Nanobody changes at a two-helix patch of a bacterial protein phosphatase

The nanobody covers a patch on a bacterial protein phosphatase formed mainly by two helices, one at the very end of the chain. The surface is largely hydrophobic, with two aspartates and an arginine among its charged groups. All structures and binding effects here are computed, and none is measured.

Target sequence: MQPLFWLEEGELAGSRGPVGQNWDFDELQRSGIGAVLSLADNVAAYWPQSQFEFACIPLPSGEAPLDADLRRCVEQLPKALDFIQRQRAAGLGVLVHCESGQNRTCLLLAYYLMEHGVAPLHAVARIRAVADAAFDSHGWDQFVFDVLYALQE

Starting nanobody: EVQLVESGGGLVQAGDSLRLSCTASGRSLVFYTTAWFRQAPGKEREFVSVIIELYEKTDYADSVRGRFSISADSAKNTVYLQMNSLKPEDTAVYYCAVKRPLGKKLKVRPGEMDHWGQGTQVTVSS

Folding the sequences together gives this model.
């Protein structure tokens, strides 16, 4: 089985990055995934772009997020959400990944839930239910809320 | 943990200008909604001005609009309150306060603020 977790079965999933992973791309496609969104740099070559719609929208990585990281996430997350929504409207399941799958991937998925009417606290809780290491890096437990509340309408 | 230090208060005459500074340490003010409040003797703290540095948005109490200006210098982690055309009724202790997480709304009340500076006295004589 692929090293991914489903937020919405067959429609939206998260994972760690492809480096050092033994992906079965045909099985991934059969599971419903037709688009891949990378939140990490320099991994496009790992994804067979003849099989998947692909975009790279990098988000800041690392521990103890800084003010520049907040500015970047607020700028980039709406673009990442737009990609997800366009692929879903085209009938394609979307796989979102970063490096570890704990922080950036989970942040975008929490933002997705918030933009679909889930309050930030509940959105984070739902992501942790499907990805128990979500936001465990130092400073991320507060940072996810800094980002979500900055973006909340 | 953020720490706030106000400075720039003093005794001035009506019509003068004064610039207050609120310098933060420990955490960048970009993460916060930052506001100035003031308290005259025997009165409750009242809102003066607010800035959300991330979105470059500001607002003012009606009593100071057009006379006071709030700004930020992110490199110095400092928020300023430029006070022009000062009046005796502006006499108060001025406090800098912040709340986190920030949001898009500019309205703030004292009870919503997480951290406060020590205050700086402004006295405007006639």
């Amino acid at each position: 089985m692929q090293p991914l977790f489903w937020l919405e079965e067959g429609e939206l999933a998260g994972s760690r990055g492809p480096v050092g992973q033994n992906w079965d791309f045909d099985e991934l496609q059969r599971s419903g995934i037709g688009a891949v969104l990378s939140l990490a740099d320099n991994v496009a070559a790992y994804w067979p772009q003849s099989q998947f719609e692909f975009a790279c929208i990098p988000l800041p990585s690392g521990e103890a997020p800084l003010d520049a990281d907040l500015r970047r996430c607020v700028e980039q997350l709406p673009k990442a959400l737009d990609f997800i929504q366009r692929q879903r409207a085209a009938g394609l399941g979307v796989l979102v990944h970063c490096e570890s799958g704990q922080n950036r991937t989970c942040l975008l998925l929490a933002y997705y839930l918030m933009e679909h009417g889930v309050a930030p606290l509940h959105a984070v809780a739902r992501i942790r239910a499907v990805a128990d290491a979500a936001f465990d890096s130092h400073g991320w437990d507060q940072f996810v809320f800094d980002v979500l509340y900055a973006l909340q309408e | 943990e953020v720490q706030l230090v106000e400075s720039g208060g003093g005794l001035v005459q009506a019509g003068d200008s004064l610039r207050l500074s609120c310098t933060a340490s420990g955490r960048s003010l970009v993460f916060y909604t930052t506001a100035w409040f003031r308290q005259a003797p025997g009165k409750e703290r009242e809102f003066v001005s607010v800035i959300i540095e991330l979105y470059e948005k500001t607002d003012y109490a009606d009593s100071v609009r057009g006379r006071f200006s709030i700004s930020a210098d992110s490199a110095k982690n400092t928020v300023y309150l430029q006070m022009n055309s000062l009046k005796p009724e502006d006499t108060a202790v001025y406090y800098c306060a912040v709340k986190r997480p920030l949001g898009k709304k500019l309205k703030v009340r004292p009870g919503e603020m997480d951290h406060w500076g020590q205050g700086t006295q402004v006295t405007v004589s006639s």

Numbering is sequential along each chain, without an antibody scheme. In the starting model, the binder's CDR1 lies around target D67, with binder F31 reaching both helices. CDR2 covers target L70, R71, V74 and A150, and CDR3 follows the terminal helix from target Q142 to L151. Each variant is made from, and compared with, the best design so far, called the incumbent. Changes always refer to binder residues.

Variant 1. K104→T, in CDR3, ranks far worse than the starting design. The lysine rests against target L151, whereas the threonine variant cannot be placed reliably on the target. A short, branched side chain may lack the reach of lysine's hydrocarbon stem, or may alter the loop's shape.

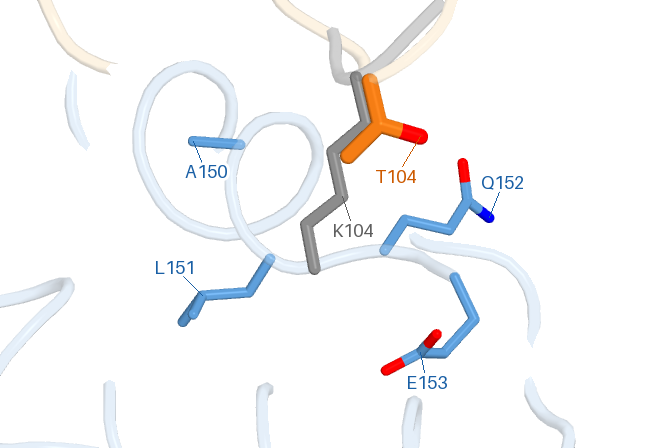
K104→T, overlaid on the earlier pose near target A150, L151, Q152 and E153, with the old side chain gray, the new one orange and target residues blue. Throughout, dashed lines are the polar contacts of just the one model drawn; the description keeps to bonds found in a majority of the models.

Variant 2. F31→V + P101→E, in CDR1 and CDR3, is predicted to diminish binding sharply. Binder F31 spans target L66, D67, L70, F143 and D146, and binder P101 touches target Y149. Valine would fill much less space, and glutamate brings negative charge toward an acidic surface. No dependable complex emerges, and either change could be responsible.

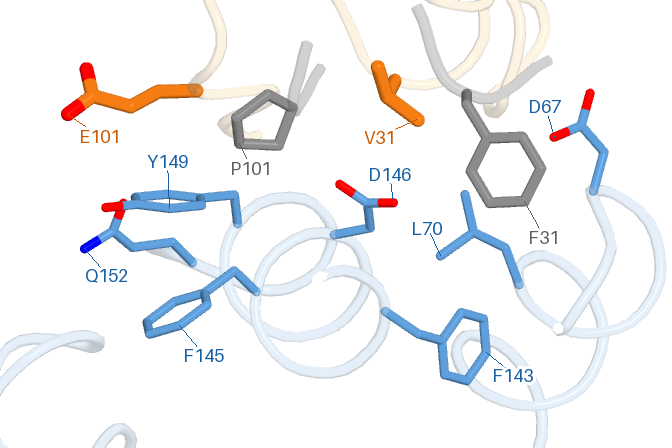
F31→V + P101→E, with target D67, L70, F143, D146 and Y149.

Variant 3. The calculation strongly disfavors Y55→T in CDR2. Tyrosine lies against target V74 and A150 and hydrogen-bonds to the A150 backbone. Threonine also has a hydroxyl, but is probably too short to cover this spot, and the variant's position on the target becomes uncertain.

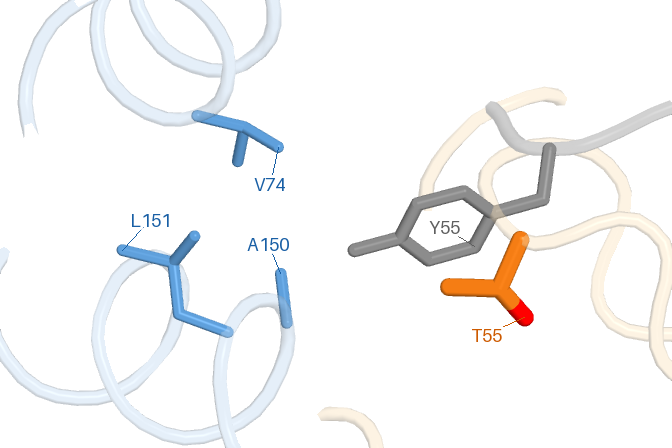
Y55→T beside target V74, A150 and L151.

Variant 4. F31→N + Y55→F ranks much worse. Asparagine replaces the ring beside target L70 and F143 with a small polar group, while phenylalanine lacks the hydroxyl that can bond to the target A150 backbone. With both changed and no trustworthy bound model, the value of that hydroxyl alone remains unknown.

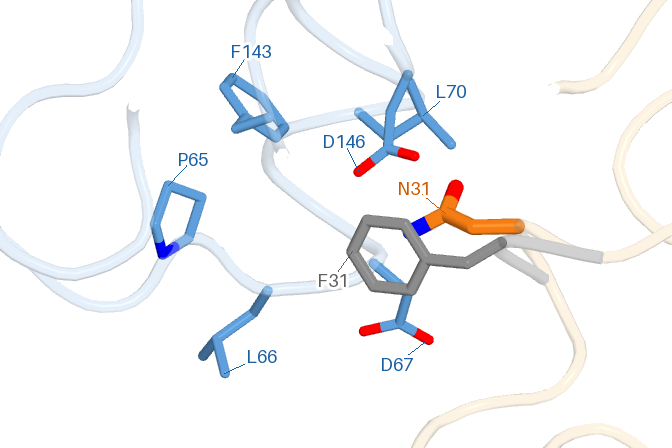
F31→N, overlaid on the earlier pose among target L66, D67, L70, F143 and D146.

Variant 5. With K104→R, predicted binding falls steeply. Arginine keeps the positive charge and long stem of the lysine beside target L151, yet the variant finds no convincing placement. Charge and reach are therefore not enough. The broader tip may fit poorly, but the contacts do not settle the cause.

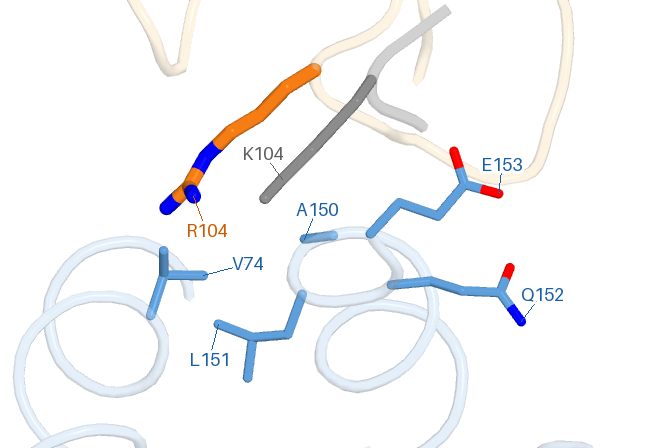
K104→R near target A150, L151, Q152 and E153.

Variant 6. S28→D + L102→F, in CDR1 and CDR3, is heavily disfavored by the calculation. Binder S28 hydrogen-bonds to target D67, so an aspartate here would bring like charges together. Phenylalanine also adds bulk where binder L102 meets target A150. The bound arrangement is unresolved, and the two effects cannot be separated.

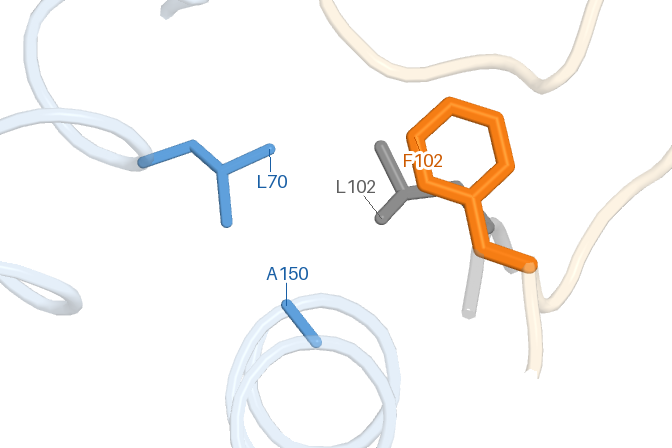
L102→F, overlaid on the earlier pose with target L70 and A150.

Variant 7. S28→I ranks far below the incumbent. Isoleucine cannot reproduce serine's hydrogen bond to target D67 and would set a bulky nonpolar group beside a carboxylate. The variant has no reliable docked structure, which suggests that this position suits a small, polar residue.

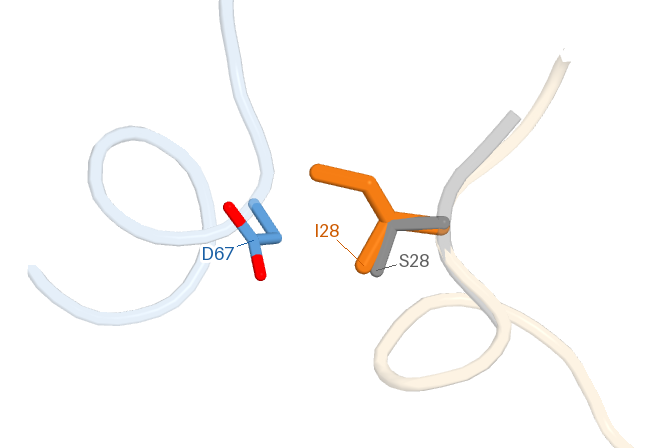
S28→I, overlaid on the earlier pose next to target D67.

Variant 8. S28→T + L102→N is predicted to diminish binding greatly. Threonine retains a hydroxyl for target D67 but adds a branch, and asparagine makes the contact with target A150 polar. The model gives no clear binding mode. Since the changes come together, threonine itself is not ruled out.

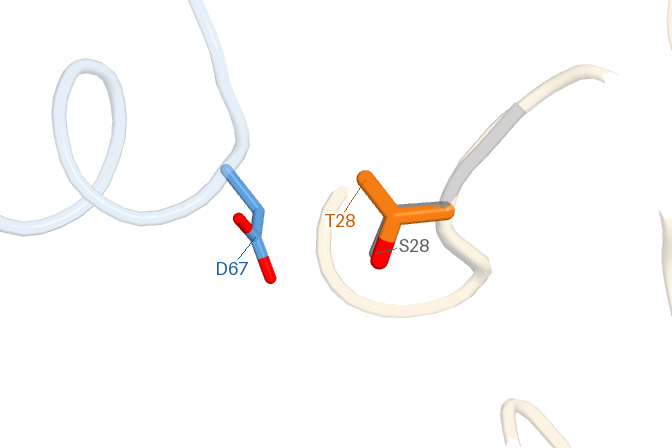
S28→T, overlaid on the earlier pose next to target D67.

Variant 9. Y55→M also ranks far worse, and the starting design remains the incumbent. Methionine is hydrophobic enough for target V74 and A150, but has neither a flat ring nor a side-chain hydrogen-bond donor. Its failure to yield a well-defined complex suggests that hydrophobicity alone does not satisfy this position.

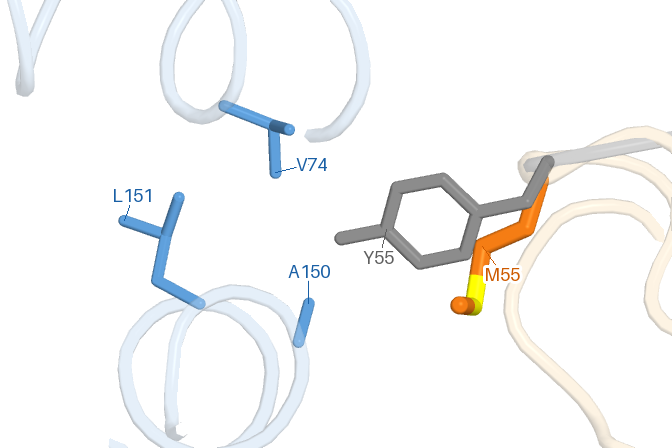
Y55→M, overlaid on the earlier pose by target V74, A150 and L151.

Variant 10. Y55→W + P101→L is favored by the calculation and becomes the incumbent. Tryptophan keeps the contact with target V74 and the bond to the A150 backbone, and its larger ring reaches target L151. At binder position 101, the contact moves from target Y149 to A150. Better cover of this hydrophobic stretch is a plausible reason, though neither change can be credited alone.

The surrounding interface shifts too. Binder R27 gains a salt bridge to target D146, binder L54 reaches target V74, and binder R100 trades target Q142 for Y149. Binder S28 loses its hydrogen bond to target D67, and binder L102 leaves target A150.

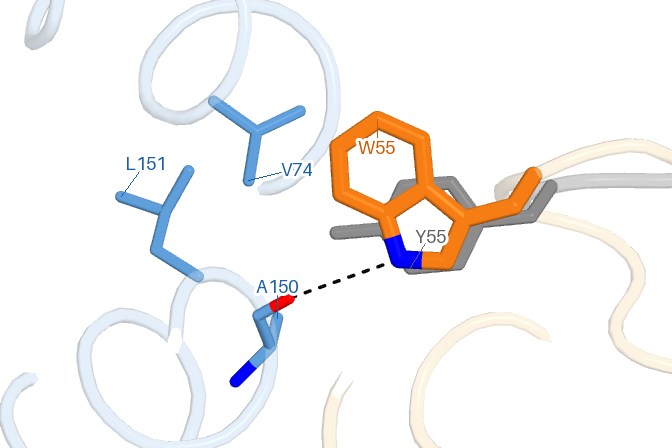
Y55→W with target V74, A150 and L151.

Variant 11. R27→S, in CDR1, ranks worse. The salt bridge to target D146 disappears, serine makes no lasting contact, and binder R100 loses target Y149. Binder S28 and S74 gain hydrogen bonds to target D67 and R71 respectively, and binder V30 meets target L70. These gains apparently do not make up for the lost charge pair and contact.

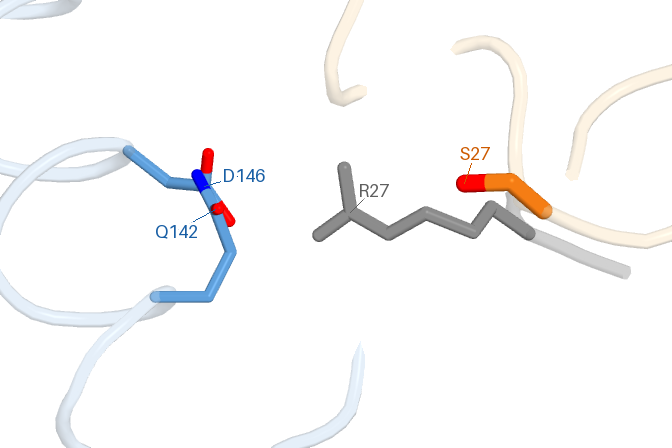
R27→S near target Q142 and D146.

Variant 12. Predicted binding drops drastically with W55→L. Tryptophan covers target V74 and L151 and bonds to the A150 backbone, whereas the leucine variant cannot be positioned with confidence. Together with the threonine and methionine results, this points to a need for a large aromatic ring, perhaps helped by a donor group.

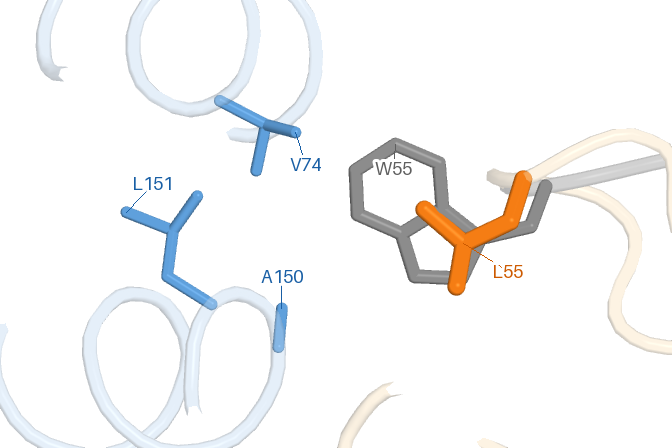
W55→L beside target V74, A150 and L151.

Variant 13. L102→H is predicted to boost binding, and the change is carried forward. In the design it replaces, this CDR3 leucine touches target Y149, while histidine lies against target Q152. A polar ring may be a better match for the glutamine and the exposed end of the chain, although no new hydrogen bond appears.

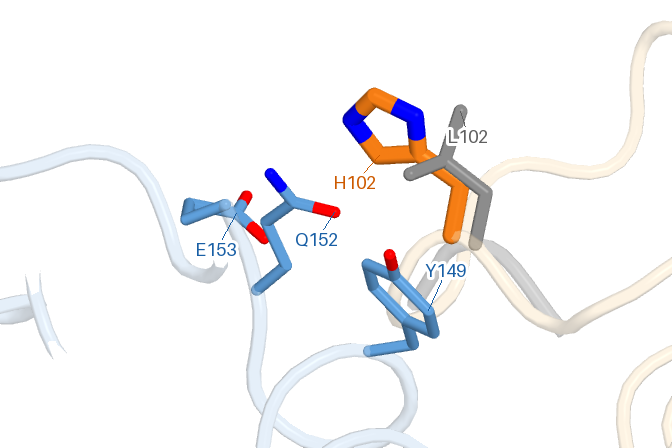
L102→H with target Y149, Q152 and E153.

Variant 14. The calculation disfavors V30→W, in CDR1, by a wide margin. Valine touches target D67, while tryptophan leans on target R71. Binder E53 loses its salt bridge to that arginine, and binder F31 loses target L66, although binder S28 gains a backbone hydrogen bond to target D67. The large ring seems to disturb its neighbors' interactions.

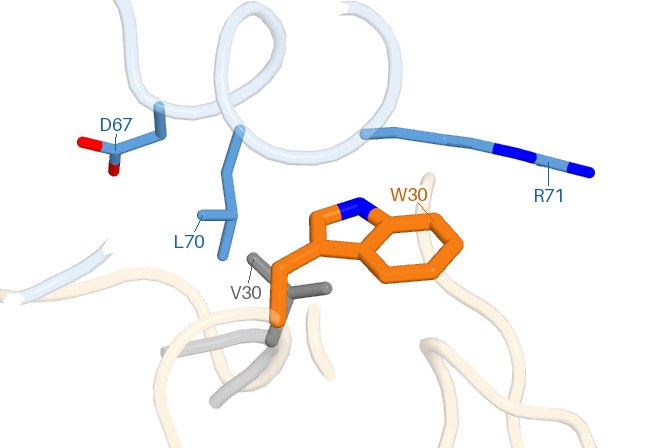
V30→W among target D67, L70 and R71.

Variant 15. L101→I ranks about level with the incumbent, so leucine stays. Both isomers touch target A150. Binder S28 gains a hydrogen bond to target D67 and binder V30 meets target R71, while binder W55 loses its bond to the A150 backbone. The shifts may offset each other, and that bond does not appear indispensable.

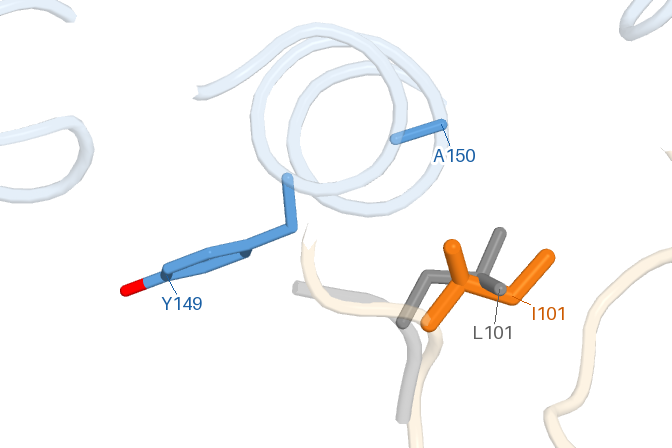
L101→I against target Y149 and A150.

Variant 16. K99→G, in CDR3, ranks better and gives a new incumbent. Neither residue has a persistent contact with the target, but binder R100 next door gains a hydrogen bond to target Q152, and binder V30 gains contact with target R71. The benefit is probably indirect, with glycine letting the loop settle differently.

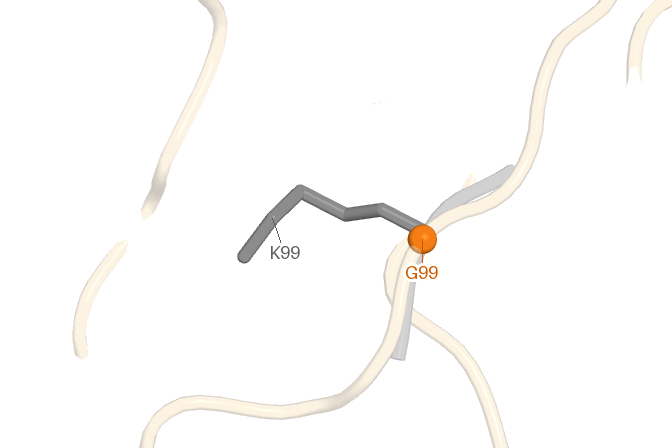
K99→G, with no target residue near enough to be drawn.

Variant 17. L54→A, in CDR2, is predicted to diminish binding severely. Leucine nestles against target L70, R71 and V74 along one helix face. Alanine's methyl group would leave most of that surface uncovered, which may be why the variant has no credible bound structure.

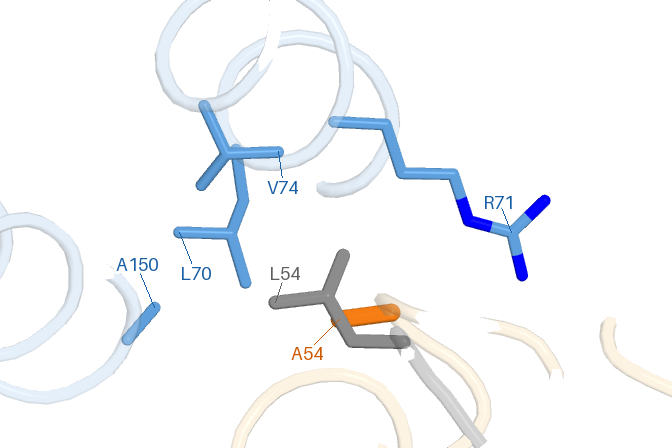
L54→A with target L70, R71, V74 and A150.

Variant 18. G103→N, in CDR3, ranks considerably worse. Glycine forms a backbone-to-backbone hydrogen bond with target Y149, whereas asparagine touches target L151 and bonds to E153. Binder W55 gains contact with target A150, and binder K104 with target E153. However, the binder's E53 salt bridge to target R71, its R100 bond to target Q152 and its L101 contact with target Y149 are all lost. Adding a side chain probably pulls the loop out of its close fit.

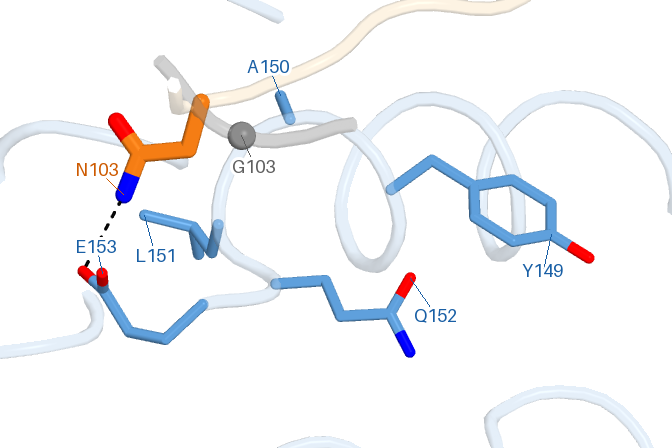
G103→N with target Y149, A150, L151, Q152 and E153.

The best design overall is variant 16, which carries Y55→W + K99→G + P101→L + L102→H. It ranks far better than the start, and its interface is predicted with confidence.

Final nanobody: EVQLVESGGGLVQAGDSLRLSCTASGRSLVFYTTAWFRQAPGKEREFVSVIIELWEKTDYADSVRGRFSISADSAKNTVYLQMNSLKPEDTAVYYCAVGRLHGKKLKVRPGEMDHWGQGTQVTVSS

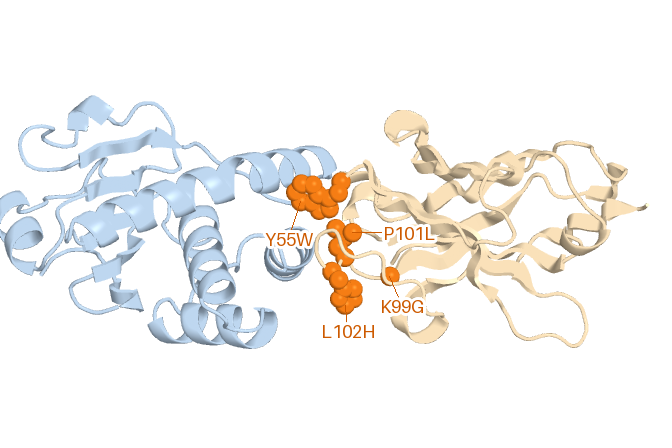
The whole final complex, with the target pale blue, the binder pale orange and side chains that differ from the start as orange spheres.

For this target, the predictions favor hydrophobic cover across both helices. Binder position 54 suits leucine against target L70, R71 and V74. Position 55 suits a large aromatic residue, tryptophan in the best design, beside target V74, A150 and L151. Leucine or isoleucine serves at binder 101, over target A150. Binder F31 has the widest reach in the model, though it is never changed alone.

Around this core, the modelled interface pairs binder R27 with target D146, binder E53 with target R71, and binder S28 with target D67. In CDR3, the predictions favor glycine at 99 and 103, histidine over leucine at 102 despite no steady contact in the final model, and lysine at 104. They argue against shortening binder 27 or 54, dropping the ring at 55, or placing isoleucine at 28, tryptophan at 30, asparagine at 103, or threonine or arginine at 104. New contacts tend not to pay when they displace existing salt bridges and backbone bonds.